User: The target is inverted formin-2-like from Passeriformes.

Target sequence: SNEEIAAMIQKGDRSKLDAEILKQLLKLLPEDQEINSLKSYKEEKSQLANADQFYLHLLEVPSYQLRIECMLICEETKILLECLWPKAQAIRTACE

Starting binder: MSLAEILMNFFSKLKDLENSELSVLDQIAIFHDLLKELRDQVKEAPDASEEIKNHFDRAYKMMDKYYNEGKYDAAAYFMNMFRELQ

Backbone model:
């Protein structure tokens, strides 16, 4: 759910947010005009489009853009580590 | 040093830092230095692609920005996430 995704960003929980999802979130972050429009919205939140409802949840997360950027860097590092361990093991075996 | 050796050394030092009795602020300062060392070593690694060098340059620059701006909650968030990679 949108609330669940926002909570995962707040906690740094990357279990359901891989690098591809995090890259898309960064591309889709609301600009200042969109933020101001959403903050001024006074009607029932269920009337907003699904993407705008997600933005409302995201705005409640402190430093959400920085958190998403951190999560992406860490996911990309994880991918590199997974690629490197077999190479490191092969090099050590060859030297023995 | 190969890229794999550089990364293994980095995470070993990060583990030692986690096991230390230093304050969170002192740990953040040391993590900032560790990321700088990692970025510098990767730049000289013979098996690091330009994509990999750029990746760790971005990681360091992000941490450096948080640290210099005094955004220590964001810096701690970043440090803790790197710890979870092991």
């Amino acid at each position: 759910s949108n609330e669940e995704i926002a909570a995962m960003i707040q906690k740094g929980d990357r279990s359901k947010l891989d690098a591809e999802i995090l890259k898309q979130l960064l591309k889709l972050l609301p600009e200042d005009q969109e933020i101001n429009s959403l903050k001024s919205y006074k009607e029932e939140k269920s009337q907003l489009a699904n993407a705008d409802q997600f933005y409302l949840h995201l705005l409640e997360v402190p430093s959400y853009q920085l958190r998403i950027e951190c999560m992406l860097i860490c996911e990309e590092t994880k991918i590199l580590l997974e690629c490197l361990w077999p190479k490191a093991q092969a090099i050590r075996t060859a030297c023995e | 040093m190969s890229l794999a050796e550089i990364l293994m050394n980095f995470f070993s030092k990060l583990k030692d830092l986690e096991n230390s009795e230093l304050s969170v602020l002192d740990q953040i300062a040391i993590f900032h230095d560790l990321l700088k060392e990692l970025r510098d070593q990767v730049k000289e690694a013979p098996d690091a692609s330009e994509e990999i060098k750029n990746h760790f340059d971005r990681a360091y620059k992000m941490m450096d920005k948080y640290y210099n701006e005094g955004k220590y909650d964001a810096a701690a968030y970043f440090m803790n996430m790197f710890r979870e990679l092991q």

All structures and binding effects here are computational predictions, not measurements.

The first variant is Met81Leu, where the binder's methionine touches target Gly12, Cys70, Met71 and Cys74. What happens?

Expert: The modelled interface improves. Leucine keeps those contacts and adds target Arg14, perhaps because its branched shape fits better. This variant becomes the parent sequence.

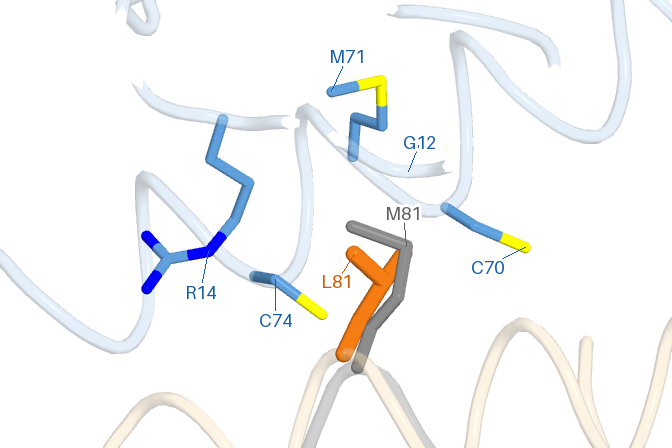
Met81Leu beside target Gly12, Arg14, Cys70, Met71 and Cys74, with the old side chain gray, the new orange and target residues blue. Dashes in these pictures mark polar contacts in a single prediction; the discussion ignores those that don't recur across predictions.

User: What about Leu85His? The leucine rests against target Cys74, Thr77 and Lys78.

Expert: Predicted affinity is lower, so leucine stays. Histidine retains only target Lys78, and binder Glu84 loses its salt bridge to target Arg14. A polar ring probably suits this patch poorly.

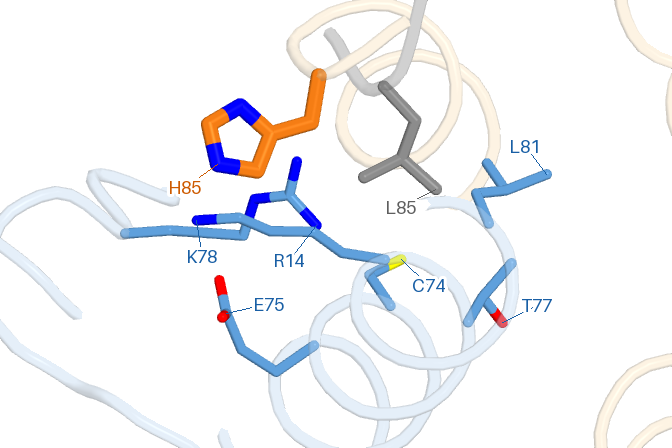
Leu85His near target Cys74, Thr77 and Lys78.

User: Next come Tyr66Phe and Phe82Met. The tyrosine meets target Leu66 and Cys70, and the phenylalanine target Ile73 and Cys74.

Expert: The pair outperforms the parent sequence in silico, and both carry forward. Binder Phe66 keeps the same partners, Met82 touches only target Cys74, and binder Ala74 loosens from target Leu66. Shedding a hydroxyl may suit this nonpolar patch, but neither substitution can be credited alone.

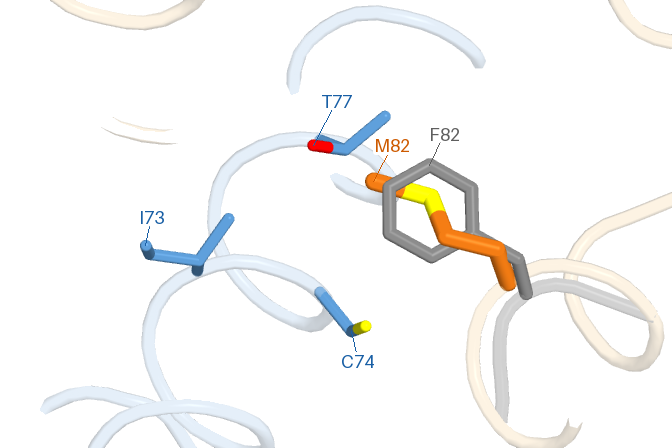
Phe82Met with target Ile73, Cys74 and Thr77.

User: And Ala74Leu, where the alanine only grazes target Leu66 and Cys70?

Expert: The predicted effect is positive. Leucine reaches target Ser63, Leu66 and Arg67, probably filling space that alanine leaves empty. It joins the parent sequence.

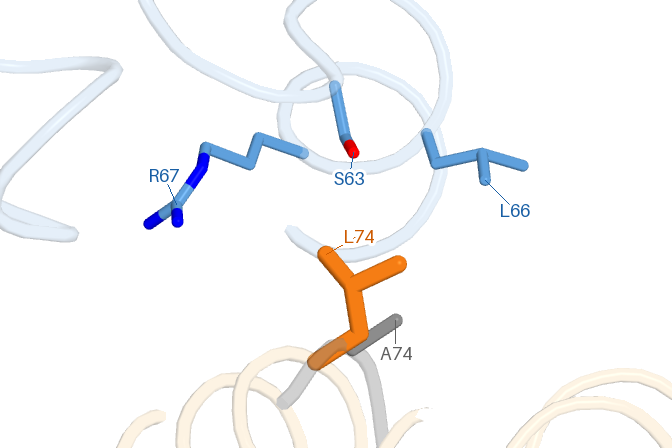
Ala74Leu beside target Ser63, Leu66 and Arg67.

User: Binder Arg58 forms a salt bridge with target Glu76. How does Arg58Tyr fare?

Expert: Predicted affinity is about the same. Tyrosine hydrogen-bonds to target Glu69 and leans on Ile73, which may offset the lost bridge. Arginine stays.

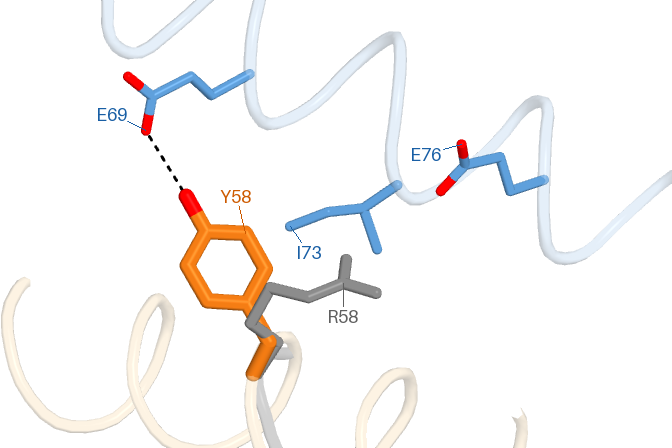
Arg58Tyr among target Glu69, Ile73 and Glu76.

User: What of Ala4Tyr with Glu84Tyr? The alanine skims target Leu84 and Ala88, while the glutamate pairs with target Arg14.

Expert: The predicted effect is neutral, and neither is kept. Binder Tyr4 lies against target Leu84, Trp85 and Ala88, while Tyr84 hardly reaches target Arg14. Added packing may balance the missing salt bridge.

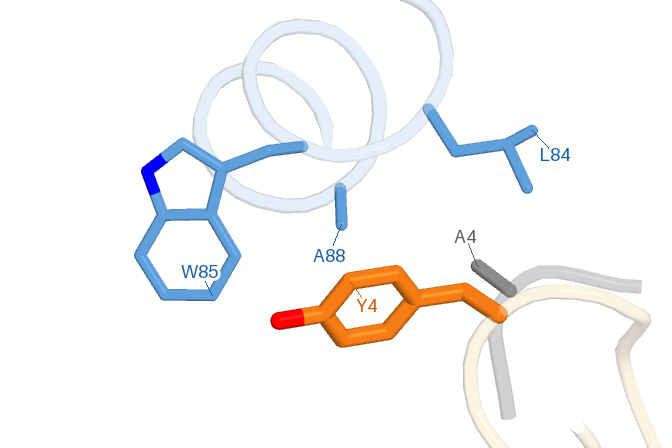
Ala4Tyr near target Leu84, Trp85 and Ala88.

User: How about Leu85Val, at the leucine touching target Cys74, Thr77 and Lys78?

Expert: It is predicted to be tolerated, without displacing leucine. Valine holds the same partners, although binder Glu84 again loses its salt bridge. This suggests that histidine's cost comes from poorer packing rather than the broken bridge.

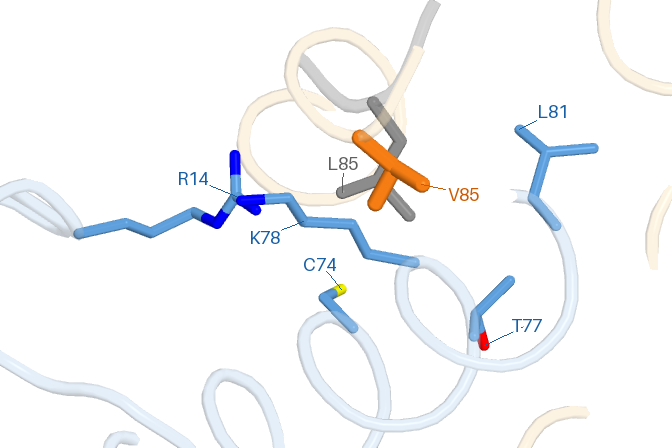
Leu85Val with target Cys74, Thr77 and Lys78.

User: Leu7Ile comes with Leu74Tyr. Binder Leu7 contacts target Leu80 and Leu81, and binder Leu74 contacts target Ser63, Leu66 and Arg67. What follows?

Expert: The modelled interface deteriorates, and both are dropped. Isoleucine keeps only target Leu81, while tyrosine hydrogen-bonds to target Ser63 but leaves Leu66 and Arg67. Lost nonpolar contact at either site could be responsible.

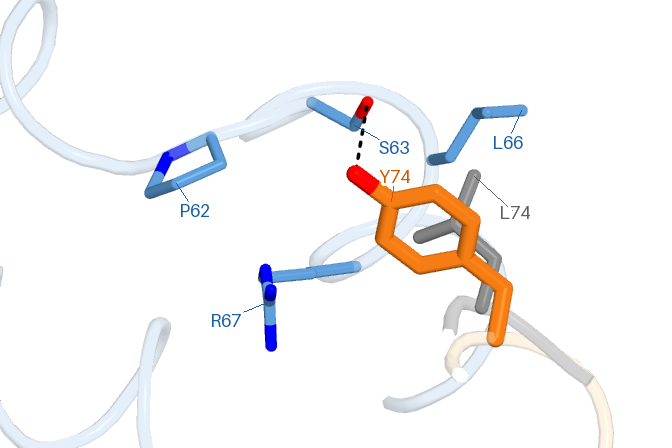
Leu74Tyr beside target Ser63, Leu66 and Arg67.

User: And His55Glu with Phe56Gln? The histidine touches target Ile73 and Glu76 and hydrogen-bonds to Thr77; the phenylalanine covers target Thr77 and Leu80.

Expert: Predicted affinity hardly moves, so the parent sequence stands. Glutamate sits near the like charge of target Glu76, and glutamine only brushes target Thr77 and Leu80. The contacts do not explain this tolerance.

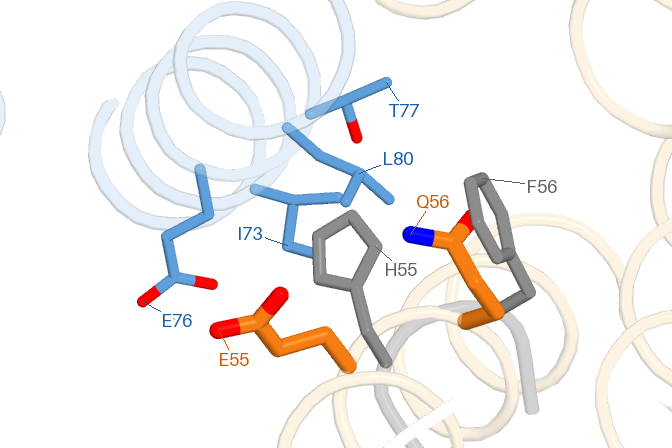
His55Glu and Phe56Gln with target Ile73, Glu76, Thr77 and Leu80.

User: What about Met63Phe plus Met82Leu? Binder Met63 has no consistent target contact, and Met82 meets target Cys74.

Expert: The variant matches the parent sequence in silico and is set aside. Binder Phe63 also lacks a steady partner. Leu82 adds target Thr77, but binder Phe78 loses target Cys74, so small shifts may cancel.

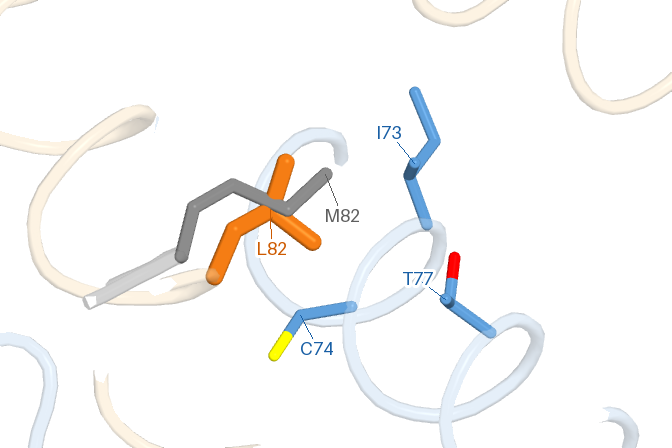
Met82Leu near target Ile73, Cys74 and Thr77.

User: Binder Ile52 lies against target Leu80. What does Ile52Glu do?

Expert: The modelled interface is essentially unchanged. Glutamate still touches that leucine, possibly through its carbon stem with the charge facing solvent. Isoleucine stays.

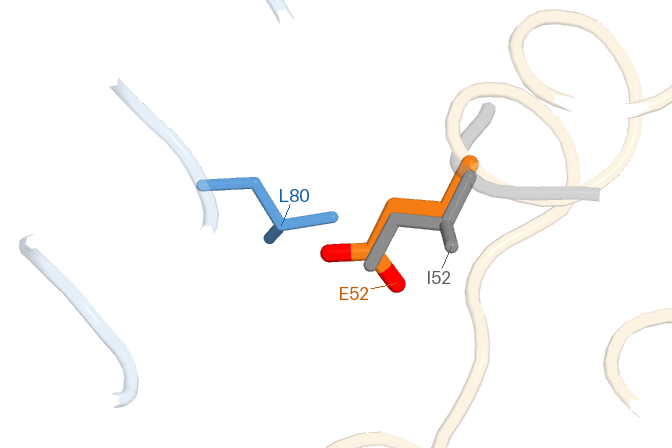
Ile52Glu beside target Leu80.

User: Next are Phe11Gln and Phe78Val. The first ring touches target Leu81, the second target Cys70, Ile73 and Cys74.

Expert: Together they are predicted to be damaging, and neither is kept. Glutamine still meets target Leu81, valine reaches only target Cys70, and binder Leu3 and Leu7 lose target Leu80. Thinner hydrophobic packing is a plausible cause.

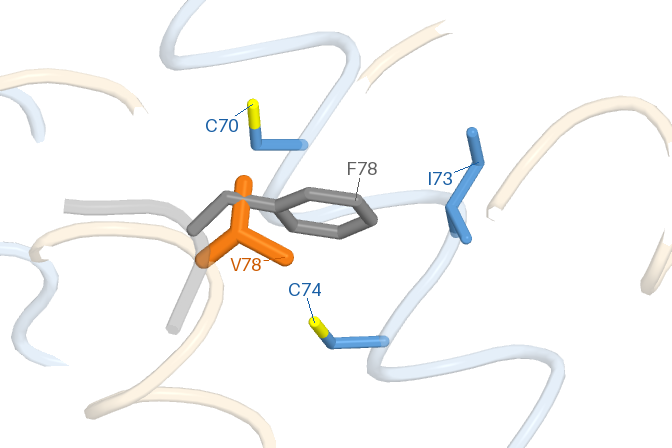
Phe78Val with target Cys70, Ile73 and Cys74.

User: And Leu7Phe with Phe78Leu? The leucine contacts target Leu80 and Leu81, and the phenylalanine target Cys70, Ile73 and Cys74.

Expert: Predicted affinity is similar, leaving the parent sequence in place. Binder Phe7 meets target Leu81 and Leu84, while Leu78 keeps only target Cys70. Valine loses the same contacts at position 78, so that loss alone may not explain the previous result.

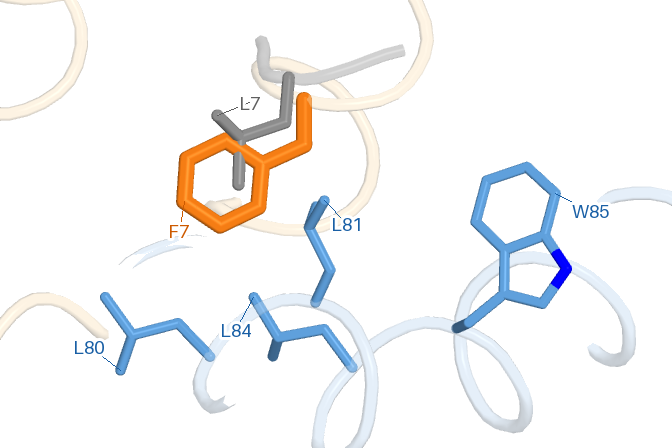
Leu7Phe near target Leu80, Leu81, Leu84 and Trp85.

User: What does His55Glu do alone, replacing the histidine against target Ile73, Glu76 and Thr77?

Expert: It is predicted to be tolerated, but is not adopted. Glutamate hydrogen-bonds to the side chain and backbone of target Thr77, perhaps compensating for repulsion from target Glu76.

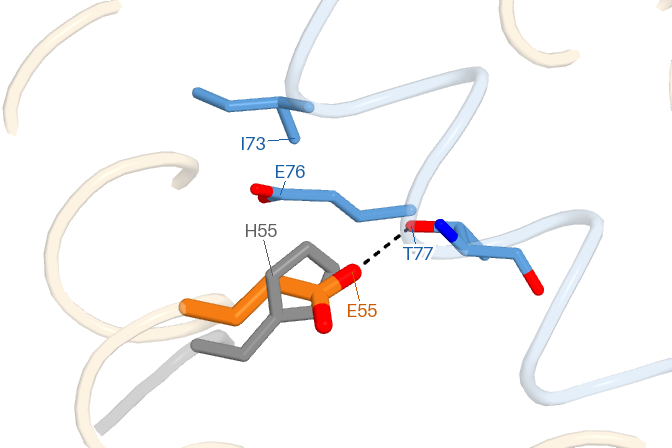
His55Glu beside target Ile73, Glu76 and Thr77.

User: Binder Met62 sits on target Glu69, Cys70 and Ile73. How does Met62Leu compare?

Expert: It performs about equally in silico. Leucine keeps those partners, so a similarly sized hydrophobic side chain seems sufficient. Methionine stays.

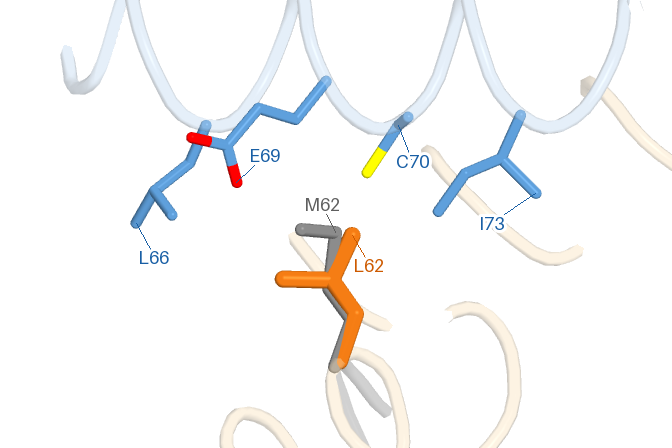
Met62Leu among target Glu69, Cys70 and Ile73.

User: What about Leu7Val with Leu81Trp? Binder Leu7 touches target Leu80 and Leu81; binder Leu81 touches target Gly12, Arg14, Cys70, Met71 and Cys74.

Expert: Predicted affinity is far lower, and both are discarded. Valine trades its partners for target Leu84. Tryptophan hydrogen-bonds to the target's Gly12 backbone and gains Asp13 and Glu75, but loses Cys70. Its bulk may disturb the fit, though valine's shorter reach could also matter.

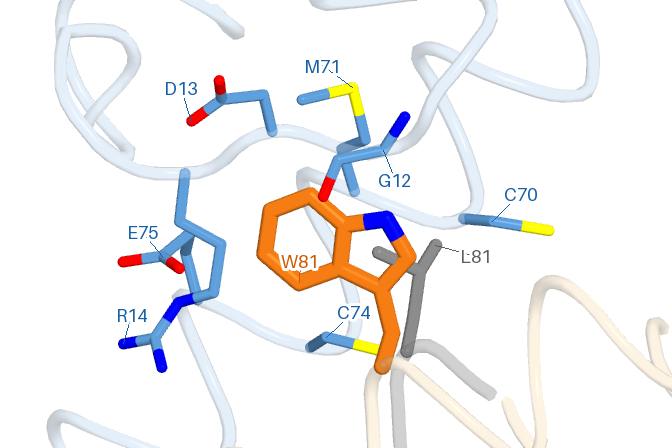
Leu81Trp with target Gly12, Asp13, Arg14, Cys70, Met71, Cys74 and Glu75.

User: And Met8Arg with Tyr77Glu? The methionine meets target Trp85 and Ala88. The tyrosine hydrogen-bonds to the target's Ile9 backbone and touches its Lys11, Gly12, Arg67, Cys70 and Met71.

Expert: The predicted effect is strongly negative, so neither carries forward. Arginine finds no stable partner, and glutamate makes only a hydrogen bond to the target's Gly12 backbone. Lost packing probably explains the drop, but the two contributions cannot be separated.

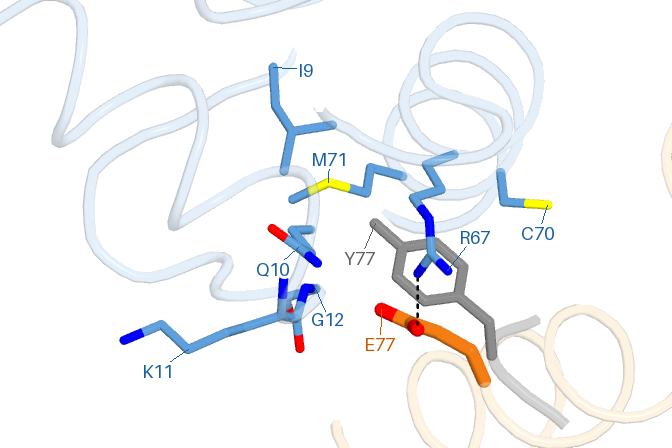
Tyr77Glu near target Ile9, Lys11, Gly12, Arg67, Cys70 and Met71.

User: Which design is best overall?

Expert: The variant combining Tyr66Phe, Ala74Leu, Met81Leu and Phe82Met far outperforms the start in silico, with a confidently modelled interface.

Its sequence: MSLAEILMNFFSKLKDLENSELSVLDQIAIFHDLLKELRDQVKEAPDASEEIKNHFDRAYKMMDKFYNEGKYDLAAYFMNLMRELQ

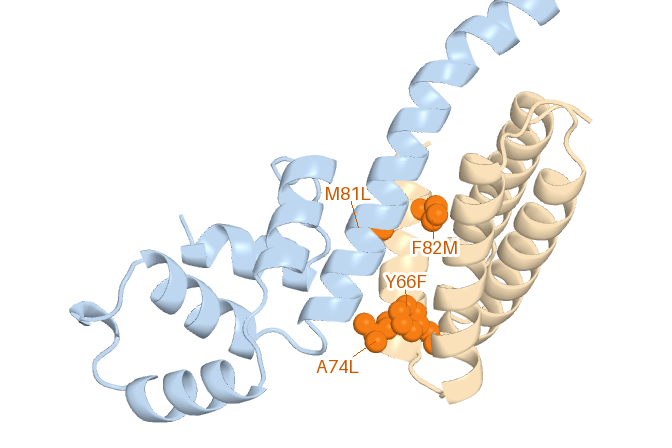
The final complex, with the target pale blue, the binder pale orange and side chains that differ from the start as orange spheres.

User: What does this target want from a binder?

Expert: The predictions favor well-fitted hydrophobic side chains along the target's helical surface from Leu66 to Ala88. On the binder's fourth helix, that means leucine at 74 and 81, Tyr77 reaching the target's Ile9 backbone, nonpolar residues at 78 and 82, and leucine or valine at 85.

On the third helix, the favored design has Phe66, with methionine or leucine serving at 62. From the first helix, Leu3, Leu7, Met8 and Phe11 cover target Leu80, Leu81, Leu84, Trp85 and Ala88. Binder positions 52, 55 and 56 accept the polar replacements tried, and the salt bridges from 58 and 84 each appear replaceable.

The predictions disfavor histidine at binder position 85. With less certainty, because the evidence comes from paired substitutions, they also argue against bulky aromatics at 74 and 81, β-branched residues at 7, charges at 8 and 77, and removing the rings at 11 and 78 together.